Researcher: The surface this nanobody covers, on a bacterial glutaredoxin family protein, takes in a strand, the loop after it and a neighbouring helix.

The target sequence is: MQLSFYYREECHLCDAMRKALVAFNRKKQPISWCEIDIDRSIELIRQYDVQVPVLRMGEEEICHHFFDEKSLLTALK

The starting binder is: QVQLQESGGGLVQPGGSLRLSCAASGSTIEDYNVGWYRQPPGKQREWVATINSNGQTVYADSVKGRFAISRDNAKNTVYLQMNDLKPEDTAVYYCNAYLYRDRSWGQGTQVTVSS

Predicted complex (target, then binder):
């Protein structure tokens, strides 16, 4: 299953979660993810505008606003 | 699964204050991402504030500077301190605890701000 990272430009929480994903990938376990700029479509804005950053795997949300390593580890099992 | 019960709602005059509590049972709340949401009369539920397990907080623009979310893991409880209340803050307030595949909502508590 593919990880998806929903974000917006000029978003401090989004920058923090991206850095956490990079660190997790380097120091904990290899992962890959798609980065999705929600401002690319009205539908994405409606869905995610107050929730970004969001990390999902398939149809399931792993975490939002703040990176949650425990939840990601659980999802990857 | 964690179970949640909100309390502390009521009738208050504009400019007043209330503190909402979200008491957790069935599991400790300490690992959960906890949010406050509200549903104004005749409107959709909207996000208010979130606190994570590390105590980091984020707020909707409409409540910044007036509301403060906090957690007390020893009491297994999350709070929303609401100051400088306005009629627009009238809503049923819900707490939500989220950990991957373990999401719970409370039953809600009514806050009415009226002169």
């Amino acid at each position: 299953m593919q990880l998806s990272f929903y974000y917006r430009e000029e978003c401090h929480l989004c920058d923090a979660m991206r850095k956490a994903l990079v660190a997790f990938n380097r120091k904990k376990q290899p992962i890959s993810w798609c980065e999705i700029d929600i401002d690319r479509s009205i539908e994405l804005i409606r869905q995610y505008d107050v929730q970004v950053p969001v990390l999902r795997m398939g149809e399931e949300e792993i975490c939002h606003h703040f990176f949650d390593e425990k939840s990601l580890l659980t999802a990857l099992k | 699964q964690v179970q949640l019960q909100e309390s502390g709602g009521g009738l208050v005059q504009p400019g007043g204050s209330l503190r909402l509590s979200c008491a957790a049972s069935g599991s400790t709340i300490e690992d959960y991402n906890v949010g406050w949401y509200r549903q104004p009369p005749g409107k959709q539920r909207e996000w208010v504030a979130t606190i994570n397990s590390n105590g980091q907080t984020v707020y909707a623009d409409s409540v910044k500077g007036r509301f403060a979310i906090s957690r007390d893991n020893a009491k297994n409880t999350v709070y929303l301190q609401m100051n400088d209340l306005k009629p627009e803050d009238t809503a049923v307030y819900y707490c939500n605890a989220y950990l991957y595949r373990d999401r719970s909502w409370g039953q809600g508590t009514q806050v009415t701000v009226s002169s």

Modeller: The binder's CDR3 meets target E60, E61 and I62 on that strand and reaches the helix. CDR1 touches target H64 and K70, while CDR2 covers target loop residues H65 and F66. Numbering is sequential along each chain, without an antibody scheme. Every structure and effect here comes from prediction rather than measurement.

Researcher: Each round edits the parent sequence, the best binder so far. L99 in CDR3 grazes target D68 and S71. Does L99->T retain, exceed or fall short of the starting binding?

Modeller: It is predicted to fall short. The variant has no reliable placement on the target, so contacts cannot explain the loss.

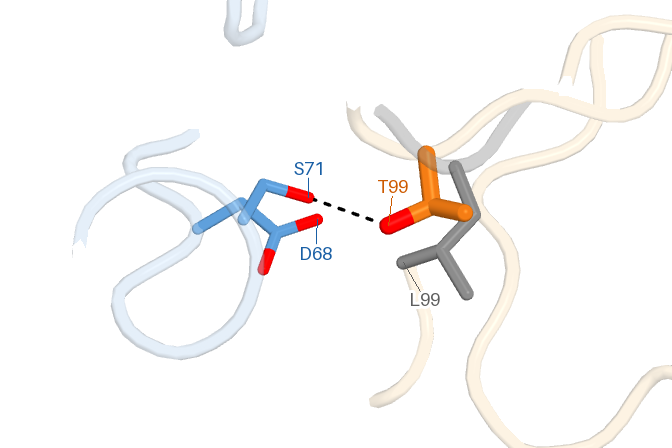
L99->T beside target D68 and S71, with the old side chain gray, the new one orange and target residues blue. Each close-up shows one of several predicted models, with close polar atoms joined by dashes; a bond that most other predictions lack is treated as absent in the text.

Researcher: Y100 in CDR3 hydrogen-bonds to target E60 and, through backbone, S71, and lies against I62, T74 and A75. Tell me if Y100->D compromises binding.

Modeller: Yes, predicted binding is compromised. The pose is uncertain, but a short, charged aspartate probably cannot replace a ring spanning strand and helix.

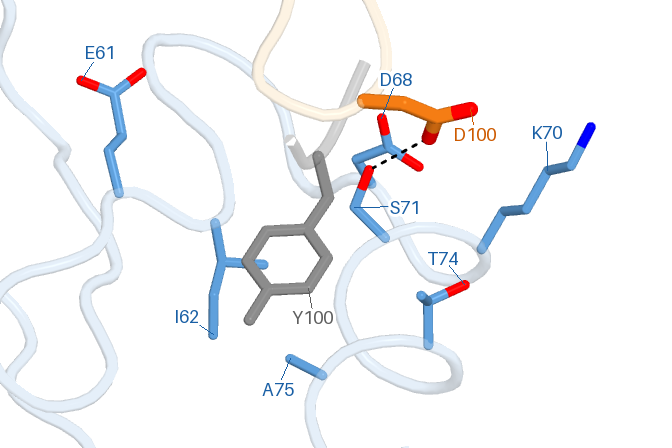
Y100->D with target residues including I62, S71, T74 and A75.

Researcher: R103 in CDR3 forms a salt bridge with target E61. Tell me plainly whether R103->N helps or harms.

Modeller: It helps greatly in the prediction and joins the parent sequence. N103 makes no lasting contact, but binder N33 gains a hydrogen bond to target H64, and binder Y98 and Y100 gain packing against H64 and E61 respectively. Removing the long arginine may let the others settle closer.

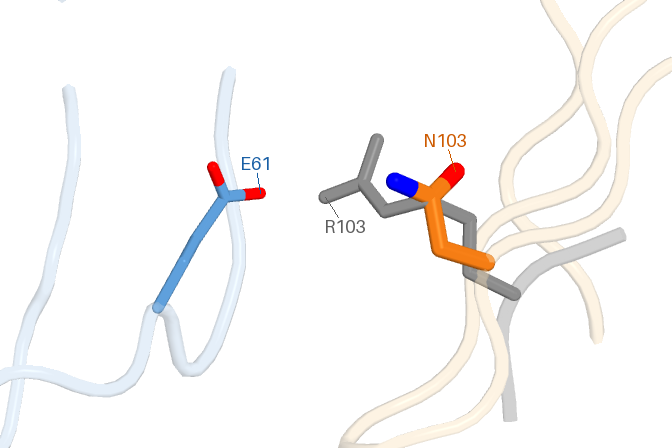
R103->N with target E61.

Researcher: Q56 in CDR2 rests against target F66. Does Q56->D leave affinity intact?

Modeller: Yes, predicted affinity is intact. Aspartate also rests on F66, suggesting a tolerant contact. With no clear gain, the parent sequence keeps Q56.

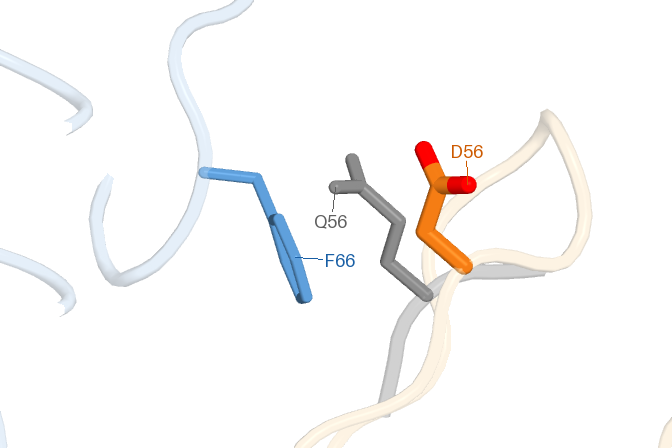
Q56->D with target F66.

Researcher: Binder Y100 hydrogen-bonds to target E60 and packs between strand and helix. Could you help me understand how Y100->W affects recognition?

Modeller: Modelled recognition suffers. Tryptophan keeps the packing and reaches target M57, but the hydrogen bond goes, as does binder Y98's packing against target H64. The larger ring may displace its neighbours.

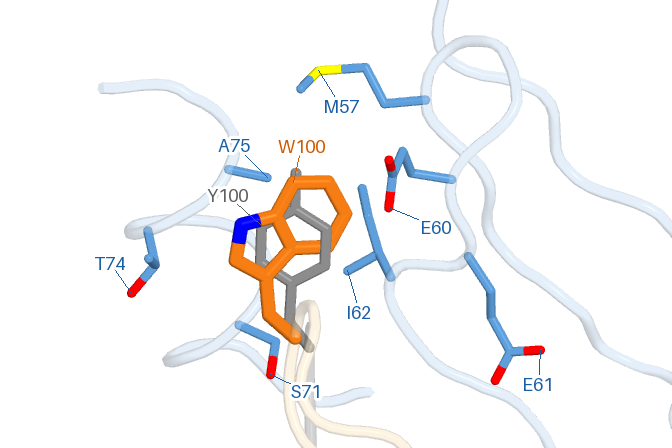
Y100->W with target residues including M57, E60, I62 and T74.

Researcher: N33 in CDR1 hydrogen-bonds to target H64. Does N33->L match, exceed or fall short of the parent sequence?

Modeller: Its predicted binding falls far short, and no dependable pose emerges. Leucine may be too bulky and nonpolar for this spot beside the histidine.

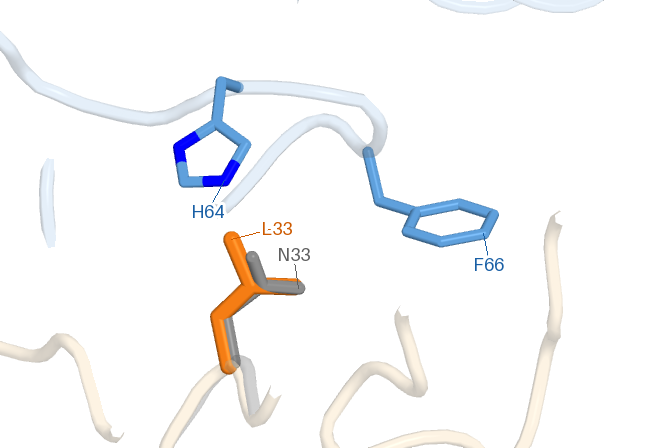
N33->L laid onto the earlier design's pose, with target H64 and F66.

Researcher: T57 in CDR2 only brushes target F66. Tell me if T57->F compromises binding.

Modeller: No, computed binding is intact. Phenylalanine also just skims F66, so this side chain probably contributes little. The edit is not carried forward.

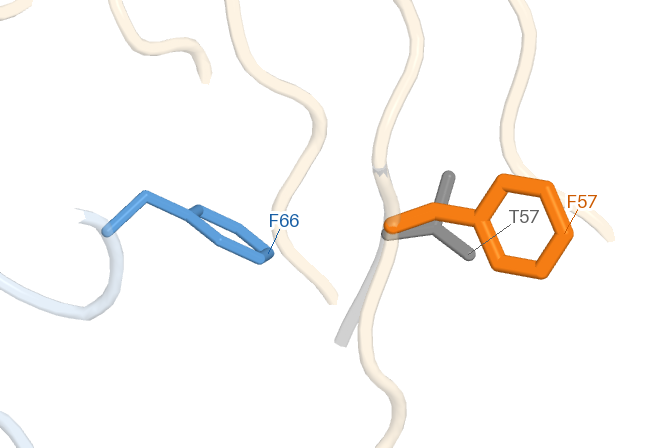
T57->F with target F66.

Researcher: R101 in CDR3 makes a salt bridge with target E60. Does R101->G help or harm?

Modeller: It harms predicted binding. Glycine holds no stable contact, and the hydrogen bonds from binder N33 to target H64 and binder Y100 to target E60 disappear too. The arginine probably steadies the loop as well as pairing charges.

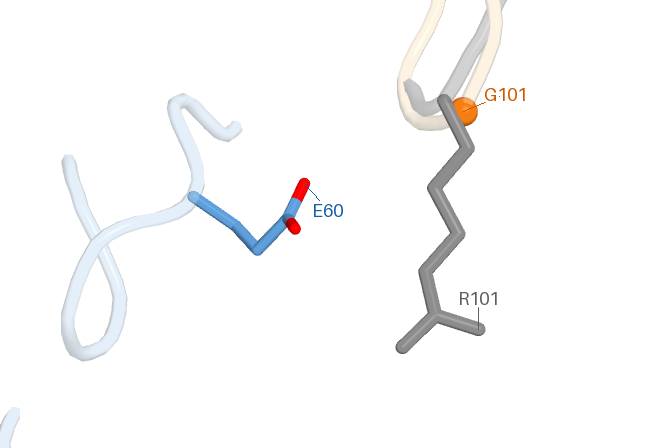
R101->G with target E60.

Researcher: V58 in CDR2 sits against target L13 and F66. Does V58->L leave affinity intact?

Modeller: No, predicted affinity drops. Leucine keeps both contacts and adds target H65, but its extra bulk may crowd this hydrophobic patch.

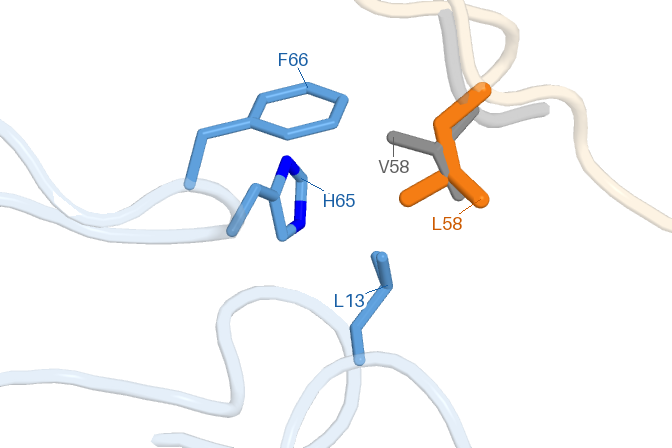
V58->L with target L13, H65 and F66.

Researcher: Returning to binder N33 and its hydrogen bond to target H64, I wonder what N33->V does to recognition.

Modeller: Recognition suffers badly in the prediction. Valine loses the bond and only grazes target F66. Since valine is small, lost polarity looks a likelier cause than size alone.

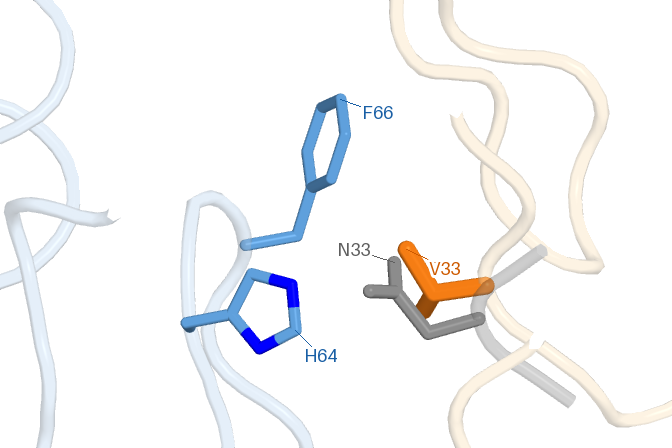
N33->V with target H64 and F66.

Researcher: Binder V58 contacts target L13 and F66. Determine whether V58->P retains, exceeds or falls short of the parent sequence's binding.

Modeller: It is predicted to fall far short, with no trustworthy pose. Proline restricts the backbone and lacks an amide hydrogen, which may distort this end of CDR2.

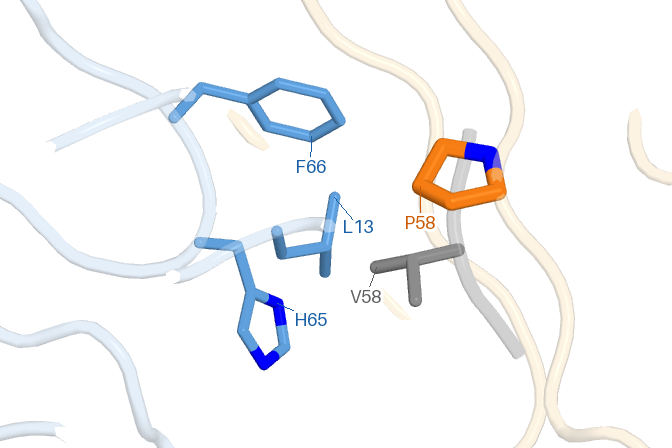
V58->P with target L13, H65 and F66.

Researcher: N33->D puts a carboxylate in place of the binder amide that bonds to target H64. Does that compromise binding?

Modeller: Yes, predicted binding is severely compromised, and the placement is unreliable. Aspartate is close to asparagine in shape, so the negative charge or the lost hydrogen-bond donor is probably responsible.

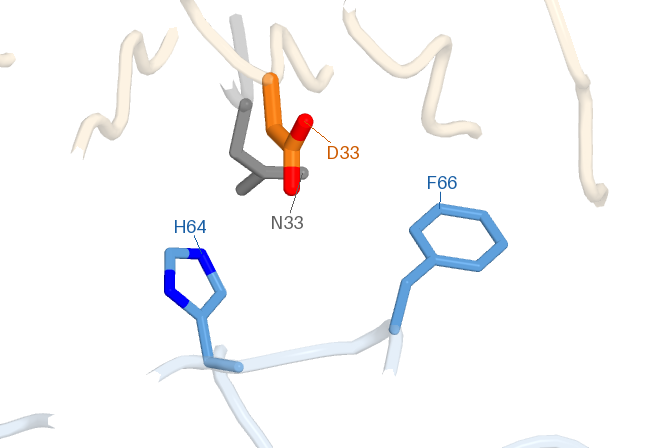
N33->D with target H64 and F66.

Researcher: At that same binder partner of target H64, tell me plainly whether N33->T helps or harms.

Modeller: Neither, really, in the prediction, so N33 stays. Threonine scarcely touches H64, which suggests that particular bond is dispensable. Given how leucine, valine and aspartate fare, the position seems to need a small, neutral, polar side chain.

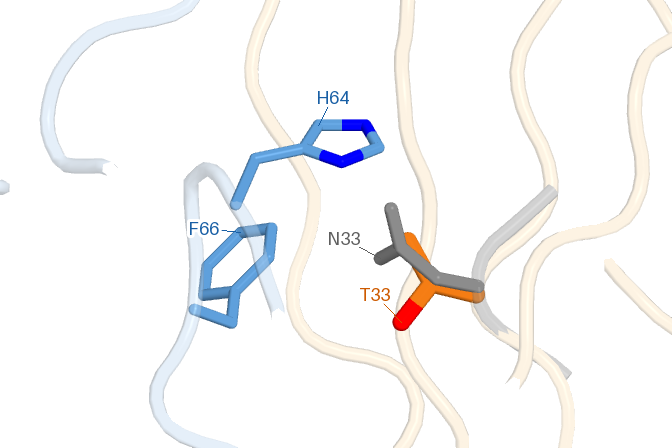
N33->T with target H64 and F66.

Researcher: Y98 in CDR3 hydrogen-bonds to the backbone of target E61 and lies against E61 and H64. Does Y98->F leave affinity unchanged?

Modeller: No, predicted affinity actually increases, and F98 enters the parent sequence. The hydrogen bond goes with the hydroxyl, but the ring keeps its packing and adds target I62. It may fit the strand better without a polar tip to accommodate.

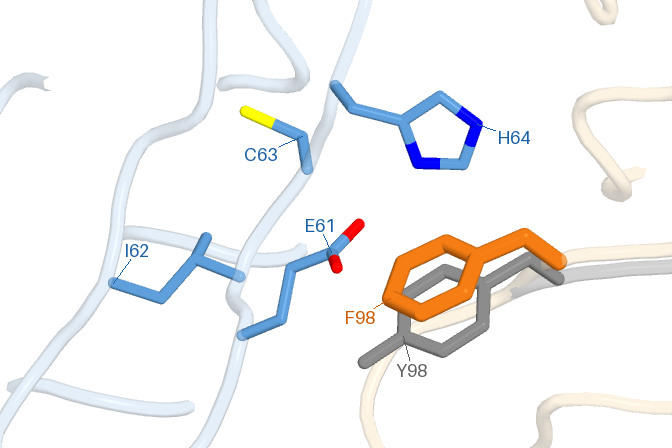
Y98->F with target E61, I62, C63 and H64.

Researcher: Binder Y100 still bonds to target E60 and covers I62, S71, T74 and A75. Help me understand the effect of Y100->E on recognition.

Modeller: Modelled recognition suffers greatly. Glutamate makes only glancing contact with target E61, S71 and T74. It gives up the ring's packing and is probably repelled by the target's nearby glutamates.

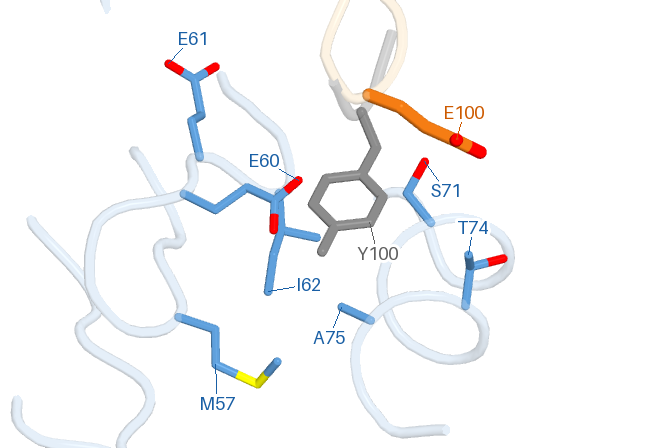
Y100->E with target residues including E60, E61, S71 and T74.

Researcher: Binder V58 leans on target L13 and F66. Does V58->A retain, exceed or fall short of the parent sequence's binding?

Modeller: It is predicted to exceed it, and the edit is kept. Alanine touches the same residues, so contacts alone do not explain the gain. A smaller side chain may allow a closer approach, without leucine's bulk or proline's backbone constraint.

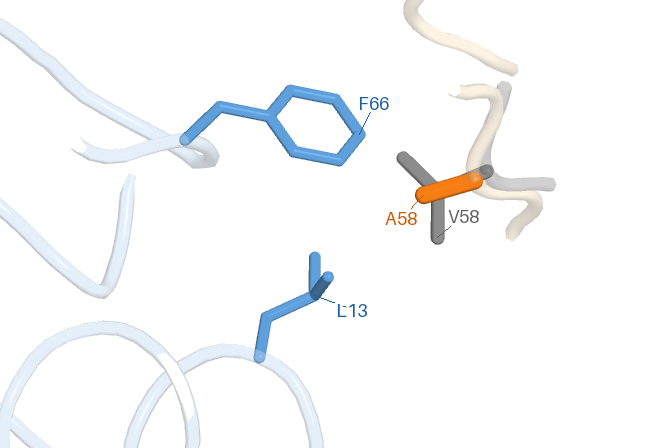
V58->A with target L13 and F66.

Researcher: Which design is best overall?

Modeller: V58->A/Y98->F/R103->N, which has a confidently modelled interface and is predicted to bind far better than the start.

Its sequence is: QVQLQESGGGLVQPGGSLRLSCAASGSTIEDYNVGWYRQPPGKQREWVATINSNGQTAYADSVKGRFAISRDNAKNTVYLQMNDLKPEDTAVYYCNAFLYRDNSWGQGTQVTVSS

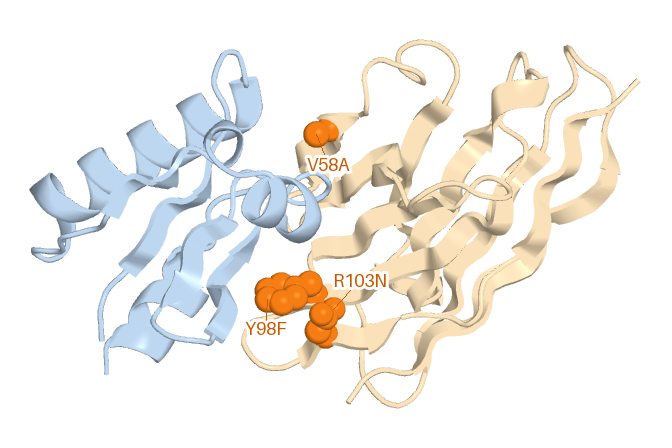
The final complex, with the target pale blue, the binder pale orange and the side chains of V58->A/Y98->F/R103->N as orange spheres.

Researcher: What does this target want from a binder?

Modeller: Along the target's acidic strand, the predictions favor phenylalanine at binder position 98, tyrosine at 100 to bond with target E60 and reach the helix, and arginine at 101 to pair with E60. Positive charge is not favored everywhere, since asparagine at binder 103 does much better than a salt-bridging arginine.

Beside target H64, they favor a small, neutral, polar residue at binder 33, either asparagine or threonine. Against target L13 and F66, they favor alanine at binder 58. Binder Y37, W47, T50 and N52 complete the interface over target V50, H65 and F66, but their preferences are untested. Binder 56 and 57 each tolerate the edit tried.

The predictions argue against acids at binder 33 or 100, hydrophobic residues at 33, leucine or proline at 58, threonine at 99, tryptophan at 100 and glycine at 101. On this surface, they seem to favor a side chain that fits over one that simply touches more.